Substitutions in a nanobody against an archaeal pyridoxamine 5'-phosphate oxidase family protein

The target is a pyridoxamine 5'-phosphate oxidase family protein from Archaea.

Target sequence: MDVQKIPAMERKEYDAFIANQYMSRIAFKGDYPYVAPFLYVFNGKFIYFLSTRYGKKVELVKSDPQVAVEIEDYSSDMSEYRFVTLQGCINEVDNASEKLEVRQMFIELIRKNNLSPNILAALGHSPQDPLESLLKEETSIVWKLVDVQEIVALKSS

Starting nanobody, numbered sequentially along the chain: QVQLQESGGGLVQAGGSLRLSCTYSGQLYGFNSVGWFRQAPGKERETVATIGDTGRRKQYADAVKGRFTISRDNAKDTVYLEMNSLKPEDTAVYYCASVVRLNGEIEVENWGQGTQVTVSS

Co-folded model of the target and the binder:
Amino acid sequence: MDVQKIPAMERKEYDAFIANQYMSRIAFKGDYPYVAPFLYVFNGKFIYFLSTRYGKKVELVKSDPQVAVEIEDYSSDMSEYRFVTLQGCINEVDNASEKLEVRQMFIELIRKNNLSPNILAALGHSPQDPLESLLKEETSIVWKLVDVQEIVALKSS
Amino acid sequence: QVQLQESGGGLVQAGGSLRLSCTYSGQLYGFNSVGWFRQAPGKERETVATIGDTGRRKQYADAVKGRFTISRDNAKDTVYLEMNSLKPEDTAVYYCASVVRLNGEIEVENWGQGTQVTVSS
Repeated sequence: MDVQKIPAMERKEYDAFIANQYMSRIAFKGDYPYVAPFLYVFNGKFIYFLSTRYGKKVELVKSDPQVAVEIEDYSSDMSEYRFVTLQGCINEVDNASEKLEVRQMFIELIRKNNLSPNILAALGHSPQDPLESLLKEETSIVWKLVDVQEIVALKSS
Repeated sequence: QVQLQESGGGLVQAGGSLRLSCTYSGQLYGFNSVGWFRQAPGKERETVATIGDTGRRKQYADAVKGRFTISRDNAKDTVYLEMNSLKPEDTAVYYCASVVRLNGEIEVENWGQGTQVTVSS
């Protein structure tokens, strides 16, 4: 019985893949593993998220910032698929210009992909507010994936 | 293109200390770590230590634990290897490298030119 290996993506391939997606899942360490979906932006160097300021995920990150981030895409019949997992740590971004740039990238992501205002709630903002409310820091924080220790990047043949 | 340049090598007596520096130029990929490697004459190149992009995550080879310390100063784009209690078997060319662990394997994306460390008995 032969076991067929899933092909690996090279750097150019997983960079392009990460750049072309916007939905991820973050697995947090806790008494049990905790997984939650996150919209993300990628500037070619780092992956960033917006998190609400409170909740279980924030408490878990403060206790242990080690996470896994998973990004996937696939056709309905699985004839085409790409899976990426990155192991690293979550840092809160403190630099004012970096935060502003990231929040602007989220605004552009929503406009460019015609995403529903409902997504604002997932980012810690009100769906009833203008999209530019994403520039406000009262209800959300900017997270950055750092200290990546391993990437698993697989694709269909 | 990232370029890495080592410095600080030299001749030192057993029991002595050296500090190696690795300065990098260009845009270091955010998912990379930096590592120190060494190669003694007639031997395979081996990992000595690695450090993550914030400096928080560090890993050491068993042979150097407790004697060597890796650190970084991101304001200076520099990674250091502080080598203490040096032994003759630490004699090697030391290389700095940008690395990623991809699908279970360490891949080196860029090597430095190397710096010689010689420990006399």

All structures, and all gains, losses and neutral effects, are computed rather than measured.

(1) F31S replaces a CDR1 phenylalanine that packs against target I18, F42, I47, L86, V148 and I151. The substitution is predicted to hurt binding severely. Serine makes no lasting contact, which suggests that this hydrophobic pocket needs a large nonpolar occupant.

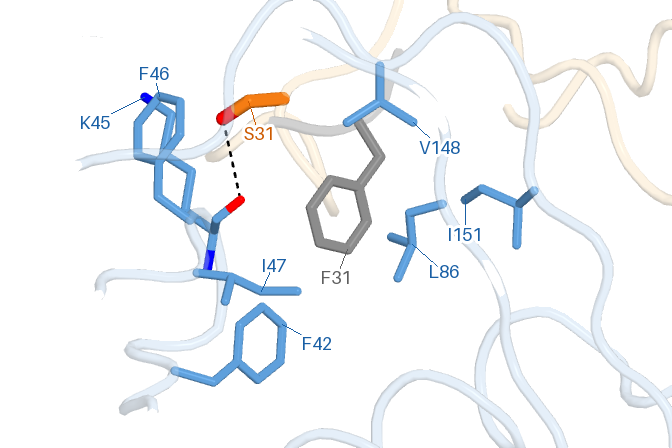
F31S near target F42, I47, L86 and I151, with the old side chain gray, the new one orange and target residues blue. Each close-up shows one of several predicted models, with close polar atoms joined by dashes; some don't hold up in repeat predictions, and the text doesn't count them.

(2) N103Y alters a CDR3 residue that hydrogen-bonds to the backbone of target I151 and A153. Placed in the baseline, still the starting design, it is computed to be highly unfavorable. The variant cannot be modelled in a reliable pose, so its contacts offer no explanation.

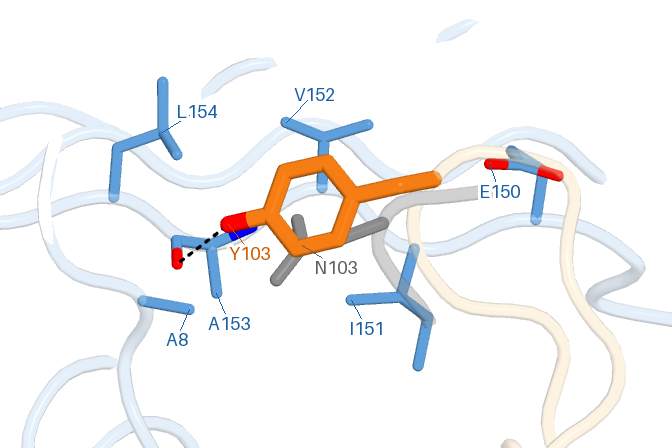
N103Y near target I151, V152 and A153.

(3) R57V replaces a CDR2 arginine resting on target Q149. With it in place, predicted binding is stronger, and the variant becomes the baseline. Valine packs against both D147 and Q149 of the target, while binder R101 gains a salt bridge to target E150. The compact side chain may fit this surface more closely.

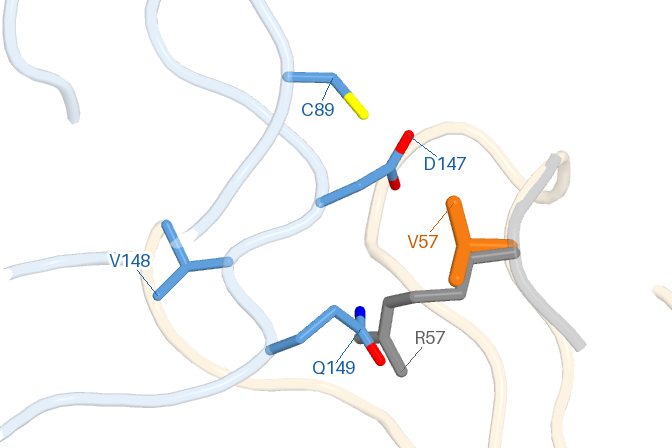
R57V near target D147 and Q149.

(4) L28F+T54G changes a CDR1 leucine that grazes target K45 and a CDR2 threonine that packs against target V146 and D147 and hydrogen-bonds to the latter. The variant is dropped, as it is predicted to bind far worse. F28 remains marginal, and G54 keeps only its backbone bond to D147. Binder Q27 and D53 lose their packing on target K45 and V146, respectively. Losing the threonine side chain is a plausible cause, but neither substitution is tested alone.

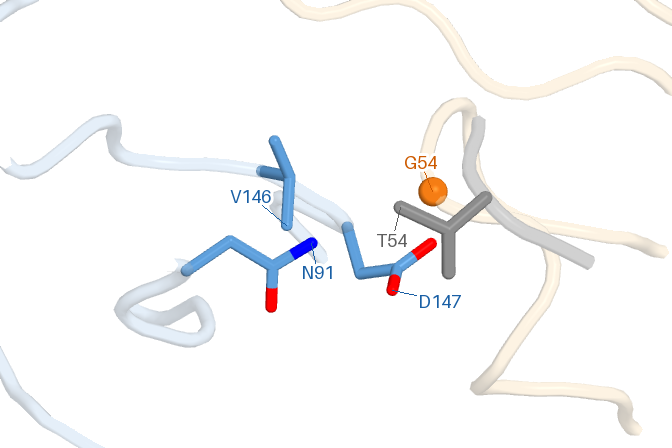
T54G near target N91, V146 and D147.

(5) Y29L replaces a CDR1 tyrosine that lies against target helix residues R11 and D15 and hydrogen-bonds to D15. Predicted affinity rises, and the substitution is carried forward. Leucine touches only R11, but binder G30 and N32 gain hydrogen bonds to that arginine, and binder F31 reaches target Y14. Removing the ring may let the loop settle against the helix.

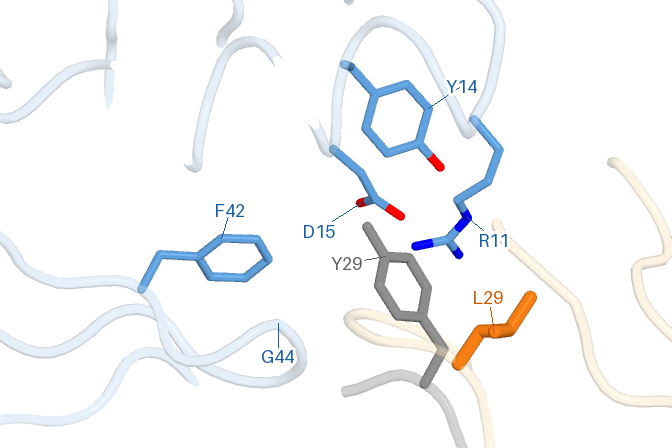
Y29L near target R11, Y14 and D15.

(6) E109R reverses the charge of a CDR3 residue salt-bridged to target R11. It is predicted to hurt binding greatly. The new arginine hydrogen-bonds to target Y14 but sits close to R11, which loses its contacts with binder L29 and G30. Repulsion in place of attraction probably unsettles CDR1 as well.

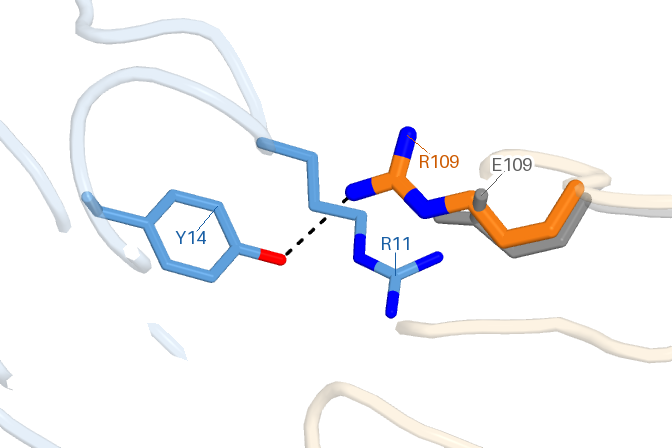
E109R near target R11 and Y14.

(7) L29K replaces the CDR1 leucine lying against target R11. In the baseline, it appears inconsequential for computed binding and is not adopted. Lysine keeps the packing, perhaps because its aliphatic stem stands in for leucine while its flexible charged tip avoids the arginine.

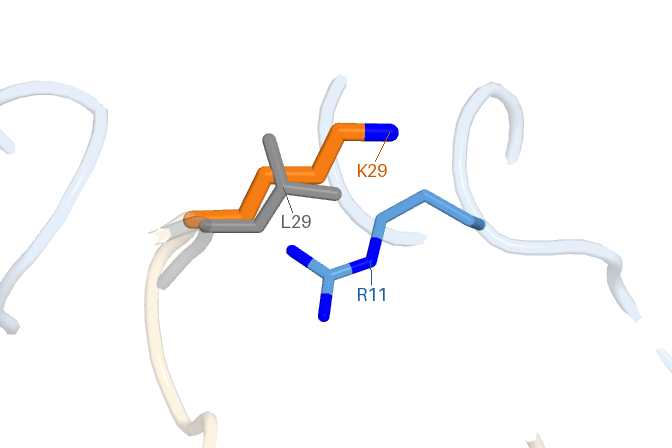
L29K near target R11.

(8) R101D alters a CDR3 arginine that packs and forms a salt bridge with target E150, and whose backbone pairs with that of target I151. With it in place, predicted binding is weaker than for the baseline. Packing and backbone pairing survive, but aspartate puts a like charge beside E150, which loses its bonds to the backbone of binder N103 and G104. Charge repulsion is the likely cause.

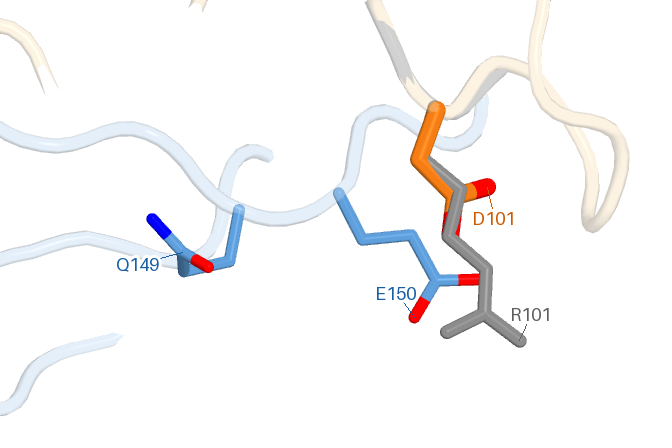
R101D near target Q149 and E150.

(9) G30N+V57T changes a CDR1 glycine whose backbone bonds to target R11 and the CDR2 valine on target D147 and Q149. The variant brings no predicted gain or loss and is set aside. N30 adds hydrogen bonds to target R11 and D15 and touches K45, while T57 preserves the valine's packing. Binder F31 loses target Y14 and binder N32 loses R11, which may offset the additions.

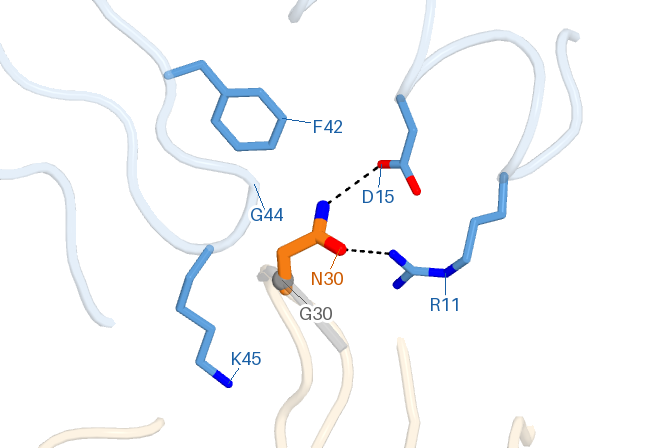
G30N near target R11, D15 and K45.

(10) F31N replaces the CDR1 phenylalanine in the target's hydrophobic pocket, where its contacts now include Y14. Predicted affinity falls sharply. Asparagine touches only target V148. As with serine, a smaller polar side chain apparently cannot fill the pocket.

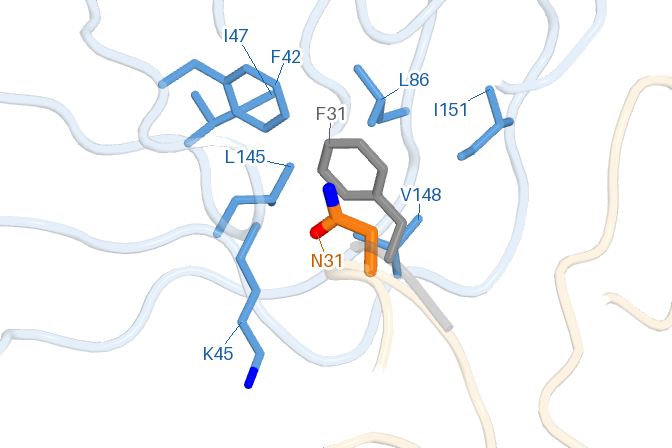
F31N near target F42, I47, V148 and I151.

(11) G30A+S33T changes two CDR1 residues, the glycine bonded to target R11 and a serine that only brushes target V148 and Q149. The pair is predicted to be binding-neutral, and the baseline stands. A30 keeps the backbone bond and adds packing against target F42 and K45, while T33 stays peripheral. Binder F31 loses target Y14, possibly cancelling any benefit.

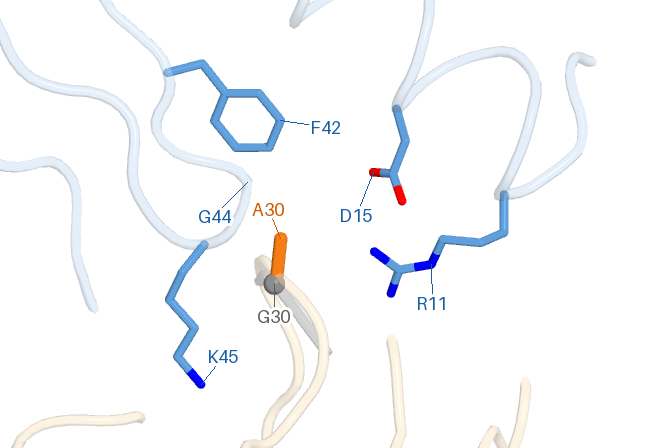
G30A near target R11, F42 and K45.

(12) D53S replaces a CDR2 aspartate that packs against target V146 and hydrogen-bonds with target D147 despite their like charges. Placed in the baseline, it is computed to be unfavorable. Serine keeps the hydrogen bonds but loses V146, and binder L29, G30 and F31 lose contacts with the target helix. These losses seem to outweigh any relief from repulsion.

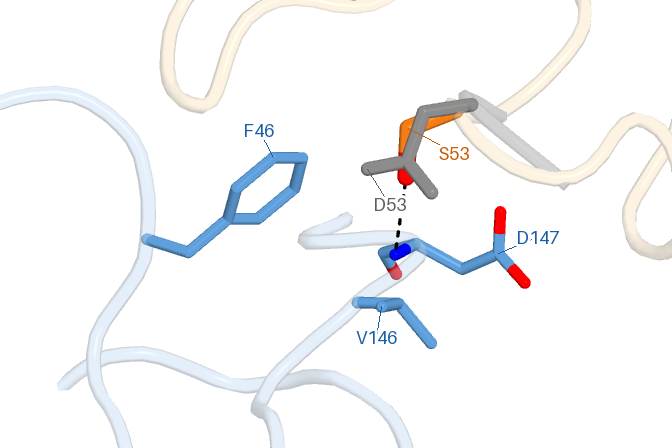
D53S near target V146 and D147.

(13) T54F replaces the CDR2 threonine that rests on target V146 and D147 and bonds to D147 through both backbone and side chain. With it in place, predicted binding is much weaker than for the baseline. The ring packs against target N91, K144 and V146, but the side-chain bond is gone and binder D53 loses V146. New hydrogen bonds from nearby binder residues apparently do not compensate. Together with the glycine-containing variant, this suggests that threonine's size and hydroxyl suit the site.

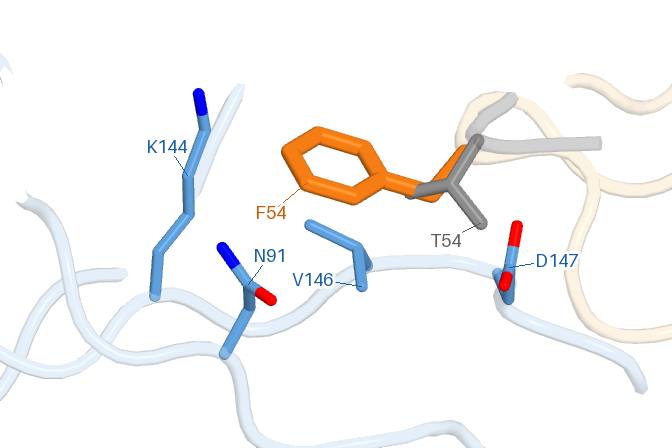
T54F near target N91, K144, V146 and D147.

(14) L102I changes a CDR3 leucine in contact with target Y14 and I151. The variant is rejected, with weaker predicted binding. Isoleucine retains both partners, although binder F31 loses Y14. Branching nearer the backbone may fit less well, but neutral variants lose the same contact, so the cause is unclear.

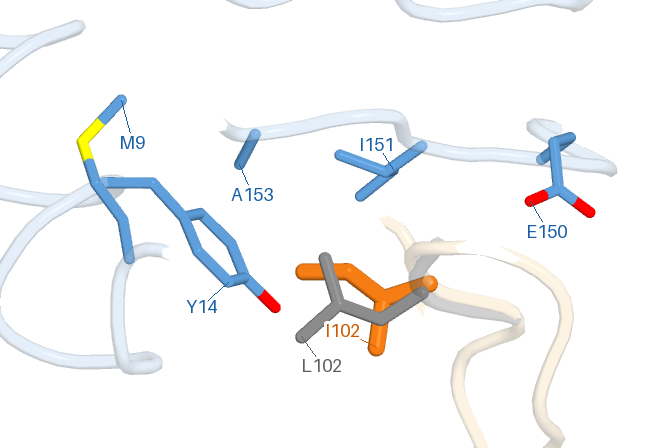
L102I near target Y14 and I151.

(15) G52S adds a side chain to a CDR2 position that only skirts target D147 and Q149. Predicted affinity falls. Serine packs and hydrogen-bonds with D147, but neighboring binder D53 loses its backbone bond to D147 and its packing on target V146. Binder G30 also loses target R11. The added atoms probably crowd the loop out of position.

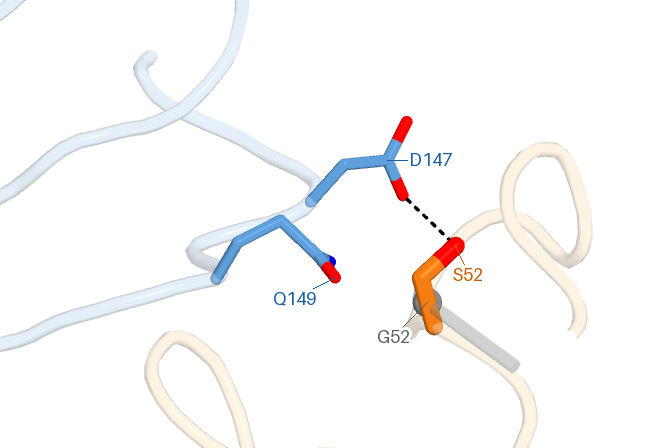
G52S near target D147 and Q149.

(16) G30A+E107I changes the CDR1 glycine bonded to target R11 and a CDR3 glutamate with no persistent target contact. The pair is predicted to help binding and is kept. A30 again packs against target F42 and K45, this time with binder F31 still on target Y14, while I107 makes no lasting contact. Binder Q59 gains a hydrogen bond to target Q149, and binder N32 loses its bond to R11. The neutral result for G30A+S33T hints at a role for E107I, but neither substitution is isolated and the contacts do not settle the matter.

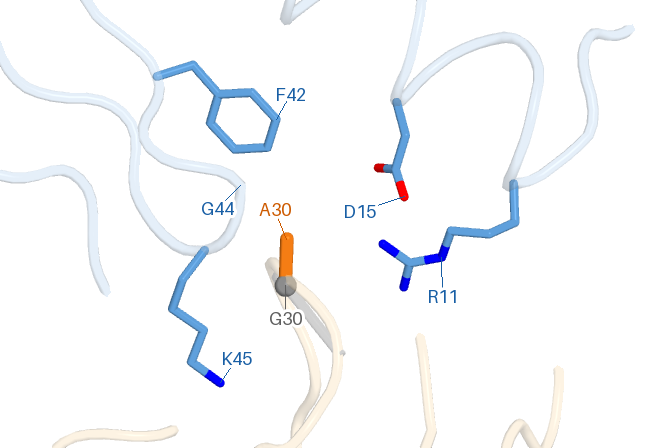
G30A near target R11, D15, F42 and K45.

The best design is Y29L+G30A+R57V+E107I. Its interface is modelled with confidence, and it is predicted to bind far better than the starting nanobody.

Final sequence: QVQLQESGGGLVQAGGSLRLSCTYSGQLLAFNSVGWFRQAPGKERETVATIGDTGRVKQYADAVKGRFTISRDNAKDTVYLEMNSLKPEDTAVYYCASVVRLNGEIIVENWGQGTQVTVSS

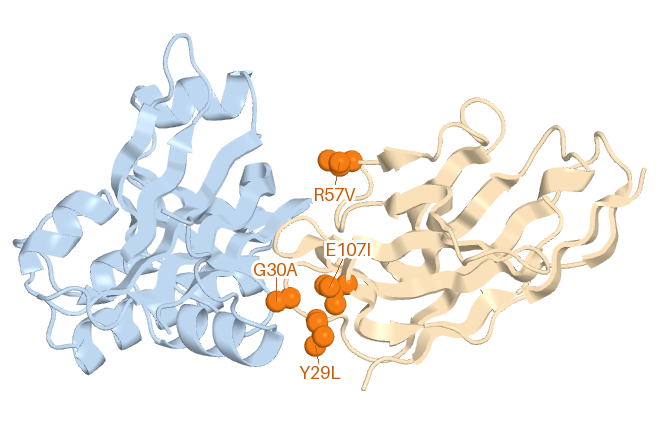
The final complex, with the target pale blue, the binder pale orange and side chains that differ from the start as orange spheres.

The predictions favor a binder that fills the target's hydrophobic pocket with F31 and meets target E150 and R11 with opposite charges, from R101 and E109 respectively. In CDR3, they also favor leucine over isoleucine at 102 and asparagine over tyrosine at 103, beside the target strand containing I151. Around target V146 and D147, the preferred CDR2 has no side chain at 52, aspartate at 53, a small hydroxyl-bearing threonine at 54 and a compact valine at 57. Against the target helix, binder position 29 does better with leucine or lysine than with tyrosine, and alanine at 30 is favored together with isoleucine at 107.

The predictions disfavor small polar residues at binder position 31, charge reversal at 101 or 109, and bulky rings at 54 or 103. They also suggest that an added hydrogen bond or a removed like charge is of little use when neighboring contacts are lost in exchange.